The nanobody in these pages covers a patch on a nucleotidyltransferase from a candidate-phyla bacterium, made up of the end of one helix, the loop that follows it and part of the C-terminal helix. All structures and binding effects here are predictions drawn from modelled interfaces, not measurements.

Target sequence: MNNALESITDDFNKALNRLSEALELAPTRIHKDATIQRFEFCFELSWKTIKLFLNNQGIECKSPRDCFRRAADYGLIDNPARWFDFLDARNLIAHTYNIKTADKIYKKAAIFRKNAQKLLNELKEQ

Starting nanobody: DVQLQASGGGSVQAGGSLRLSCVASQNISSFANIGWYRQVPGSQRERVALIGRENIYYAGSVEGRFTISRDNAKNSIYLQMNNLKPEDSAVYYCRAFYGRTYWGQGTQVTVSS

Residues are numbered sequentially along each chain, not by an antibody scheme. On the target, Asp73 and Tyr74 end the first of those helices, Gly75 to Asp78 form the loop, and Glu122 and Glu125 lie on the C-terminal helix. Every change is made in the nanobody, and each mutant is built from and compared with the reference, the best design up to that point.

## Mutant 1: T101I

Thr101 in CDR3 hydrogen-bonds to the target's Glu122 through both backbone and side chain. Should T101I go into affinity maturation?

No; it is predicted to undermine binding severely. The model finds no reliable pose. Isoleucine keeps threonine's branching but lacks the hydroxyl, which probably leaves the carboxylate facing a hydrocarbon.

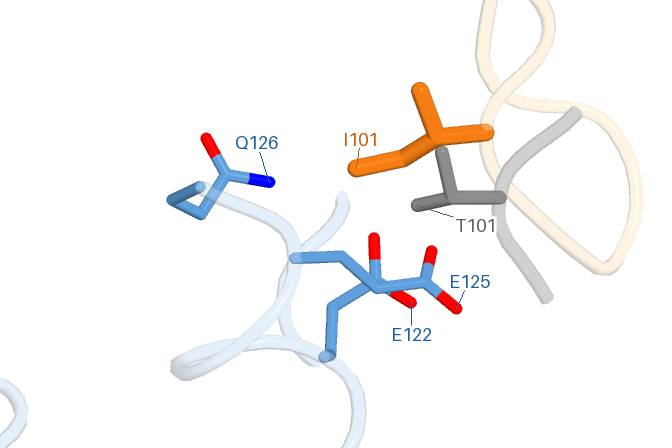
T101I beside Glu122, Glu125 and Gln126, with the old side chain gray, the new one orange and target residues blue. Each close-up shows one of several predicted models, with close polar atoms joined by dashes; the text goes by what most predictions agree on, which may be fewer bonds.

## Mutant 2: F97Y

Phe97 in CDR3 rests against the target's Gly75, Leu76, Ile77, Asp78 and Glu122. Is binding tighter or looser after F97Y?

Looser, by prediction, and the binding mode becomes uncertain. The ring survives, so the added hydroxyl may lack either room or a partner between loop and helix.

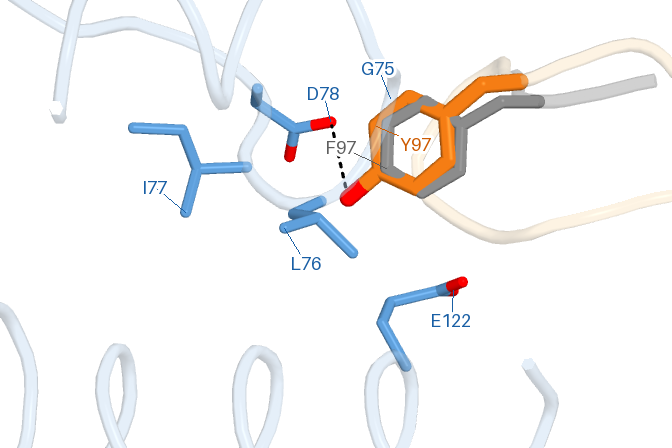
F97Y with the target's Gly75 to Asp78 and Glu122.

## Mutant 3: R53G

Arg53 in CDR2 makes a backbone hydrogen bond to the target's Asp73. Is R53G worth synthesizing for tighter binding?

No, it is expected to bind far worse, with no convincing placement on the target. Glycine could make the same backbone bond, but its flexibility may unsettle the turn that presents it.

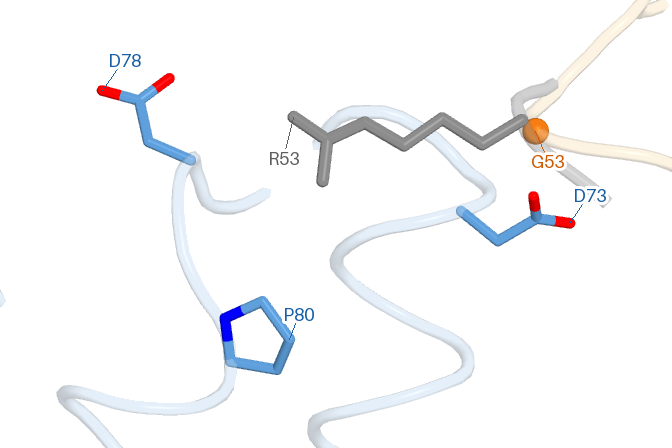
R53G laid onto the earlier design's pose, with the target's Asp73, Asp78 and Pro80.

## Mutant 4: G52R

Gly52 in CDR2 only grazes the target's Asp73. In predicted binding, is G52R an improvement or a regression?

A large regression, and no dependable complex emerges. Arginine beside aspartate sounds attractive, but CDR2 probably sits too close to the helix end to admit a long side chain here.

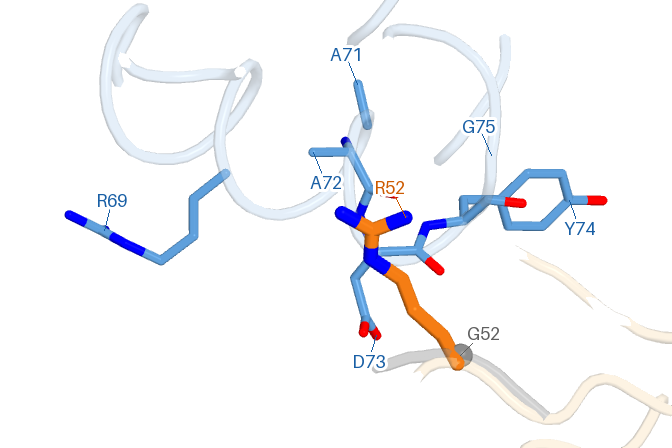
G52R laid onto the earlier design's pose, with the target's Arg69 and Ala71 to Gly75.

## Mutant 5: E54R

Glu54 in CDR2 hydrogen-bonds to the target's Asp73 through its backbone. Is E54R a poorer binder than the reference?

Yes, a much poorer one in the model, which cannot settle on a pose. The target's Arg69 is nearby, so the reversed charge may be repelled. The starting design remains the reference.

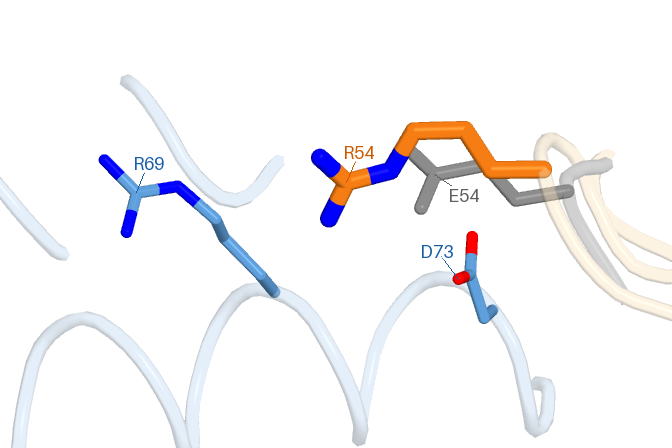
E54R with the target's Arg69 and Asp73.

## Mutant 6: T101S

Thr101 offers both its backbone and its hydroxyl to the target's Glu122. Should T101S go into affinity maturation?

Yes; it is predicted to boost binding, and it becomes the reference. Serine keeps the same hydrogen bonds, so the contacts do not explain the gain. Shedding the methyl group may let the hydroxyl settle more comfortably.

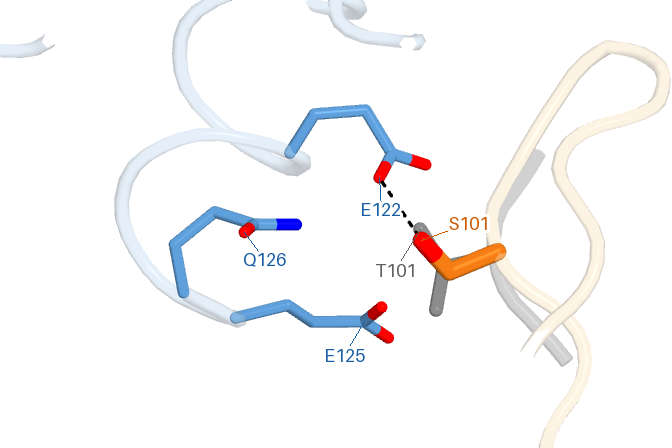
T101S with the target's Glu122, Glu125 and Gln126.

## Mutant 7: L50F

Leu50 in CDR2 leans on the target's Tyr74. Tighter or looser binding after L50F?

Looser, according to the model. Phe50 finds no lasting contact, the nanobody's Asn33 loses its hold on Tyr74, and its Gln44 loses a hydrogen bond to the target's Met1 backbone. The larger ring seems to push the surfaces out of register.

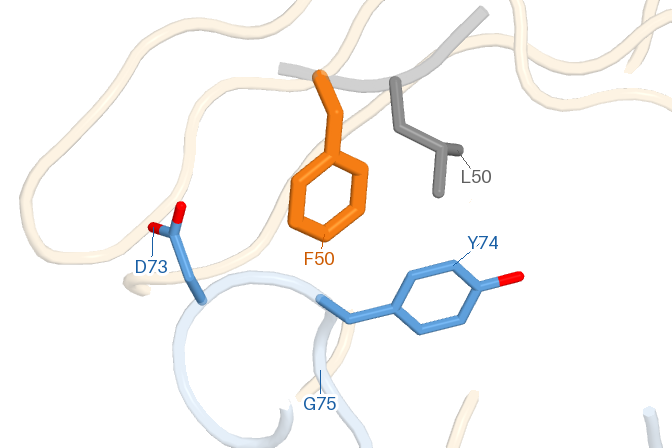
L50F with the target's Asp73, Tyr74 and Gly75.

## Mutant 8: F97E

The Phe97 ring lies between the target's Gly75 to Asp78 loop and Glu122. Is F97E worth making if the goal is tighter binding?

No, predicted binding falls steeply and no credible pose remains. Glutamate gives up the flat nonpolar face and would put a negative charge near Asp78 and Glu122, both likely costs.

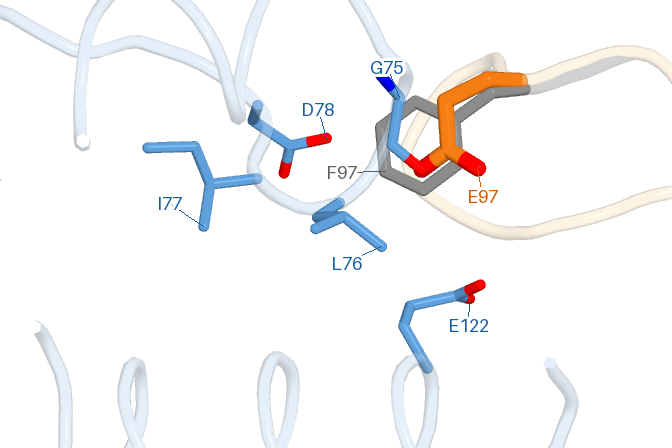
F97E laid onto the earlier design's pose, with the target's Gly75 to Asp78 and Glu122.

## Mutant 9: F97I

Phe97 covers the same loop, including the target's Leu76 and Ile77. Is F97I an improvement or a regression?

A large predicted regression, again without a trustworthy complex. Being hydrophobic is apparently not enough: short, branched isoleucine probably cannot span the surface that the ring covers.

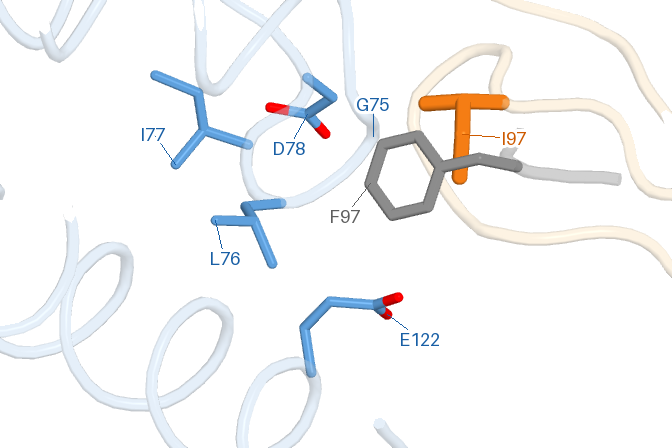
F97I with the target's Gly75 to Asp78 and Glu122.

## Mutant 10: R53L

Arg53 engages the target's Asp73 through its backbone alone. Is R53L a poorer binder than the reference?

No, it is modelled as a better one, and it joins T101S in the new reference. Leu53 keeps that bond, adds a backbone-to-backbone bond with Asp73, and nestles against the target's Ala72 and Asp73. The positive charge appears dispensable, and a shorter side chain may seat the turn better without glycine's looseness.

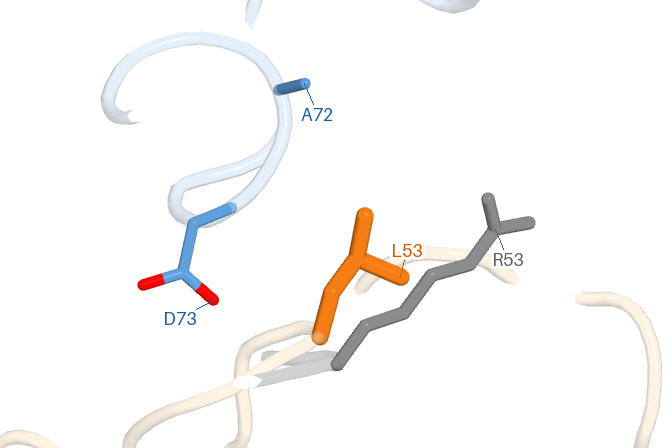
R53L with the target's Ala72 and Asp73.

## Mutant 11: Y57L

Tyr57 in CDR2 presses against the target's Ile59 and Asp73 and hydrogen-bonds to the latter. Should Y57L go into affinity maturation?

No; the predicted loss is large. Leu57 merely brushes Ile59. The nanobody's Leu53 loses its packing and backbone-to-backbone bond with Asp73, and its Arg47 lets go of the target's Gln57 backbone. Tyrosine's reach and hydroxyl probably brace the neighboring contacts too.

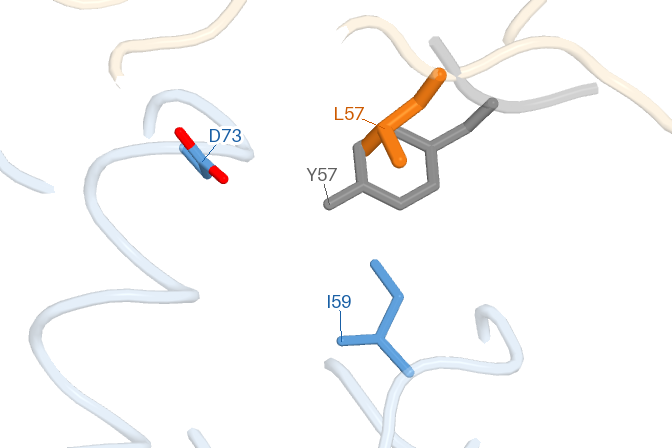
Y57L with the target's Ile59 and Asp73.

## Mutant 12: R100L

Arg100 in CDR3 makes only glancing contact with the target's Glu122. Tighter or looser binding after R100L?

Looser, the model suggests. Leu100 touches Glu122 just as lightly, so direct contacts do not account for the drop. Arginine may provide longer-range attraction to the target's Glu122 and Glu125.

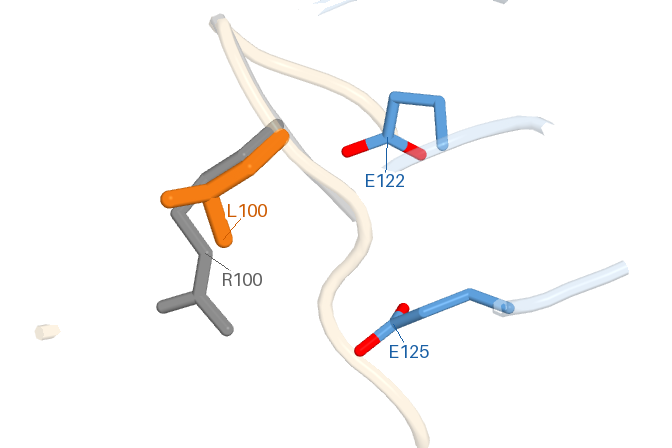
R100L with the target's Glu122 and Glu125.

## Mutant 13: G99A

Gly99 in CDR3 makes a backbone hydrogen bond to the target's Asp78. Is G99A worth synthesizing for tighter binding?

Probably not; predicted binding is about unchanged, and Gly99 stays. Ala99 only skims Asp78, and the nanobody's Arg47 loses a hydrogen bond to the target's Gln57. These particular bonds seem to contribute little.

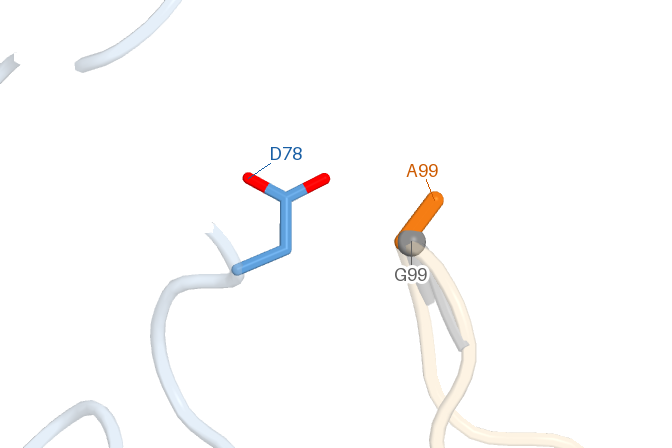
G99A with the target's Asp78.

## Mutant 14: S101L

Ser101 holds the target's Glu122 with backbone and side-chain hydrogen bonds. Is S101L an improvement or a regression?

A severe regression in predicted binding, with no well-defined pose. Like isoleucine, leucine removes the hydroxyl and adds nonpolar bulk, which probably suits this acidic helix face poorly.

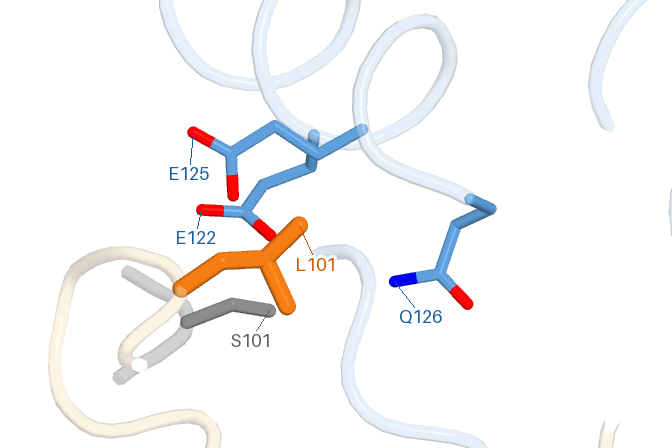
S101L laid onto the earlier design's pose, with the target's Glu122, Glu125 and Gln126.

## Mutant 15: L50W

Leu50 sits against the ring of the target's Tyr74. Is L50W a poorer binder than the reference?

Yes, far poorer by prediction, and the model cannot place it with confidence. Leucine, phenylalanine and tryptophan fare worse in order of size, which suggests that space beside Tyr74 is limited.

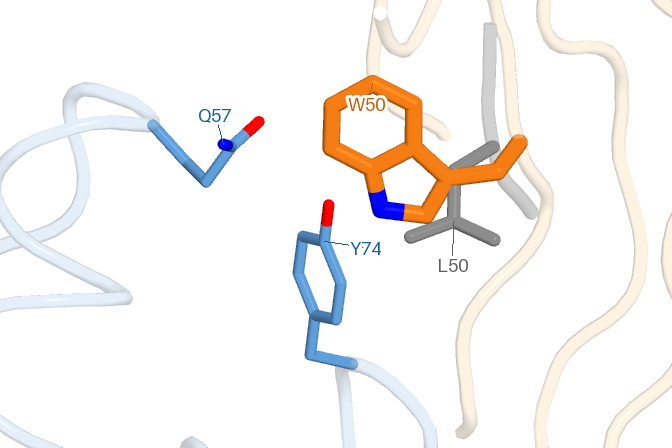
L50W laid onto the earlier design's pose, with the target's Gln57 and Tyr74.

## Mutant 16: N33S

Asn33 in CDR1 now hydrogen-bonds to the backbone of the target's Asp73 and lies against Tyr74 and Gly75. Should N33S go into affinity maturation?

Yes; it is expected to strengthen binding, and the reference now carries N33S+R53L+T101S. Ser33 bonds to the Tyr74 backbone instead and gives up the packing. A gain despite less contact hints that asparagine is a little crowded here.

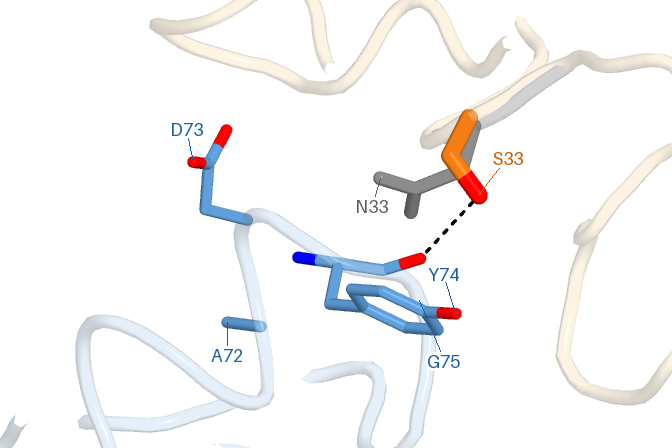
N33S with the target's Ala72 to Gly75.

## Mutant 17: S101K

Ser101 still bonds to the target's Glu122 through hydroxyl and backbone. Tighter or looser binding after S101K?

Much looser in the prediction, with no reliable docking. Lysine complements the glutamate's charge but is probably too long to replace a close-range hydroxyl bond.

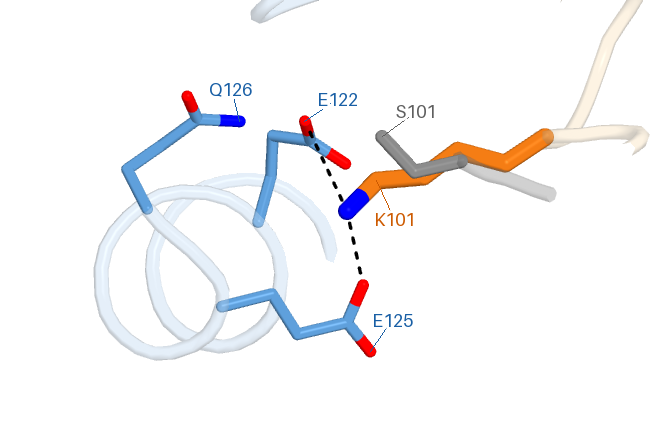
S101K with the target's Glu122, Glu125 and Gln126.

## Mutant 18: E54Q

Glu54 reaches the target's Asp73 by a backbone hydrogen bond. Is E54Q worth making for tighter binding?

Probably not; computed binding looks unchanged, so Glu54 is kept. Gln54 preserves the bond, and the nanobody's Asn55 gains packing against Asp73. The negative charge seems optional, so arginine's earlier failure more likely reflects its positive charge or length.

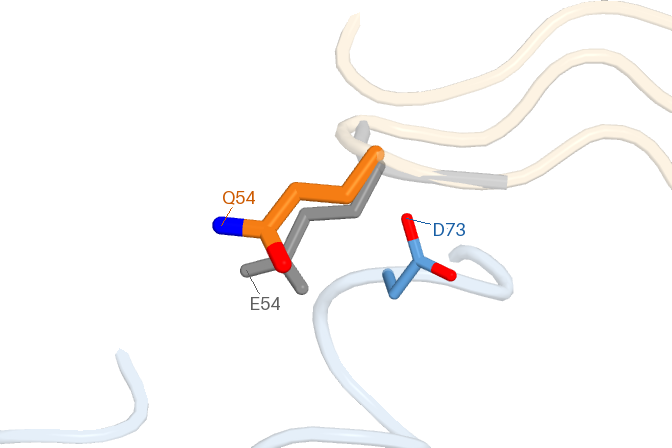
E54Q with the target's Asp73.

## Mutant 19: S33A+L53N

Ser33 hydrogen-bonds to the backbone of the target's Tyr74, while Leu53 rests on Ala72 and Asp73 and makes backbone bonds to Asp73. Is S33A+L53N an improvement or a regression?

A predicted improvement, and it becomes the reference. Ala33 only brushes Asp73, Tyr74 and Gly75, and Asn53 retains just a backbone bond to Asp73. In CDR3, Gly99 gains a backbone bond to the target's Asp78 and Arg100 a salt bridge with Glu125, while Phe97 loses its packing on Asp78. A small shift of the whole nanobody may be responsible, but neither change can be credited alone.

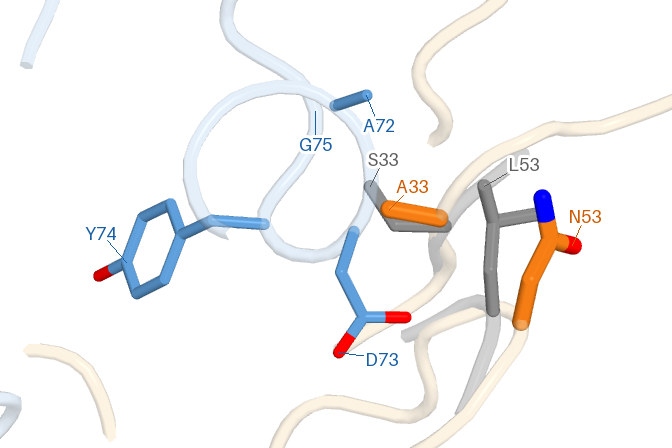
S33A+L53N with the target's Ala72 to Gly75.

## The best design and what the target favors

The best design overall carries N33A+R53N+T101S and is predicted to bind far better than the start, with a confidently modelled interface.

Final nanobody: DVQLQASGGGSVQAGGSLRLSCVASQNISSFAAIGWYRQVPGSQRERVALIGNENIYYAGSVEGRFTISRDNAKNSIYLQMNNLKPEDSAVYYCRAFYGRSYWGQGTQVTVSS

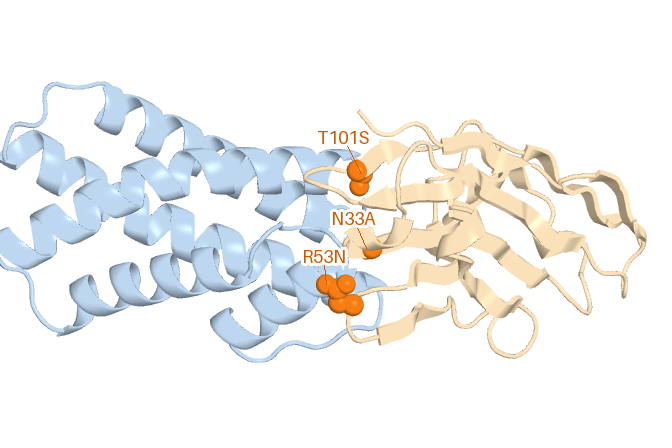
The whole final complex, with the target pale blue, the nanobody pale orange and the side chains that differ from the start as orange spheres.

Around the target's Asp73, the predictions favor a CDR2 turn that offers backbone hydrogen bonds from positions 53 to 55, backed by the side chains of Asn55 and Tyr57. Position 52 does better as glycine than arginine. Position 53 accepts leucine, or asparagine alongside Ala33, and position 54 takes glutamate or glutamine.

Around the target's Tyr74, they favor modest size: leucine at 50 and a small residue at 33. The nanobody's Arg47 packs on this tyrosine and its Arg95 bonds to the Tyr74 and Gly75 backbone, though neither arginine is varied here.

Along the target's loop and acidic C-terminal helix, they favor phenylalanine at 97, arginine at 100 and a small hydroxyl side chain at 101, preferably serine, facing Glu122.

The changes to avoid, on these predictions, are aromatic bulk at 50, arginine at 52 or 54, glycine at 53, leucine at 57 or 100, tyrosine, isoleucine or glutamate at 97, and long or hydrophobic side chains at 101.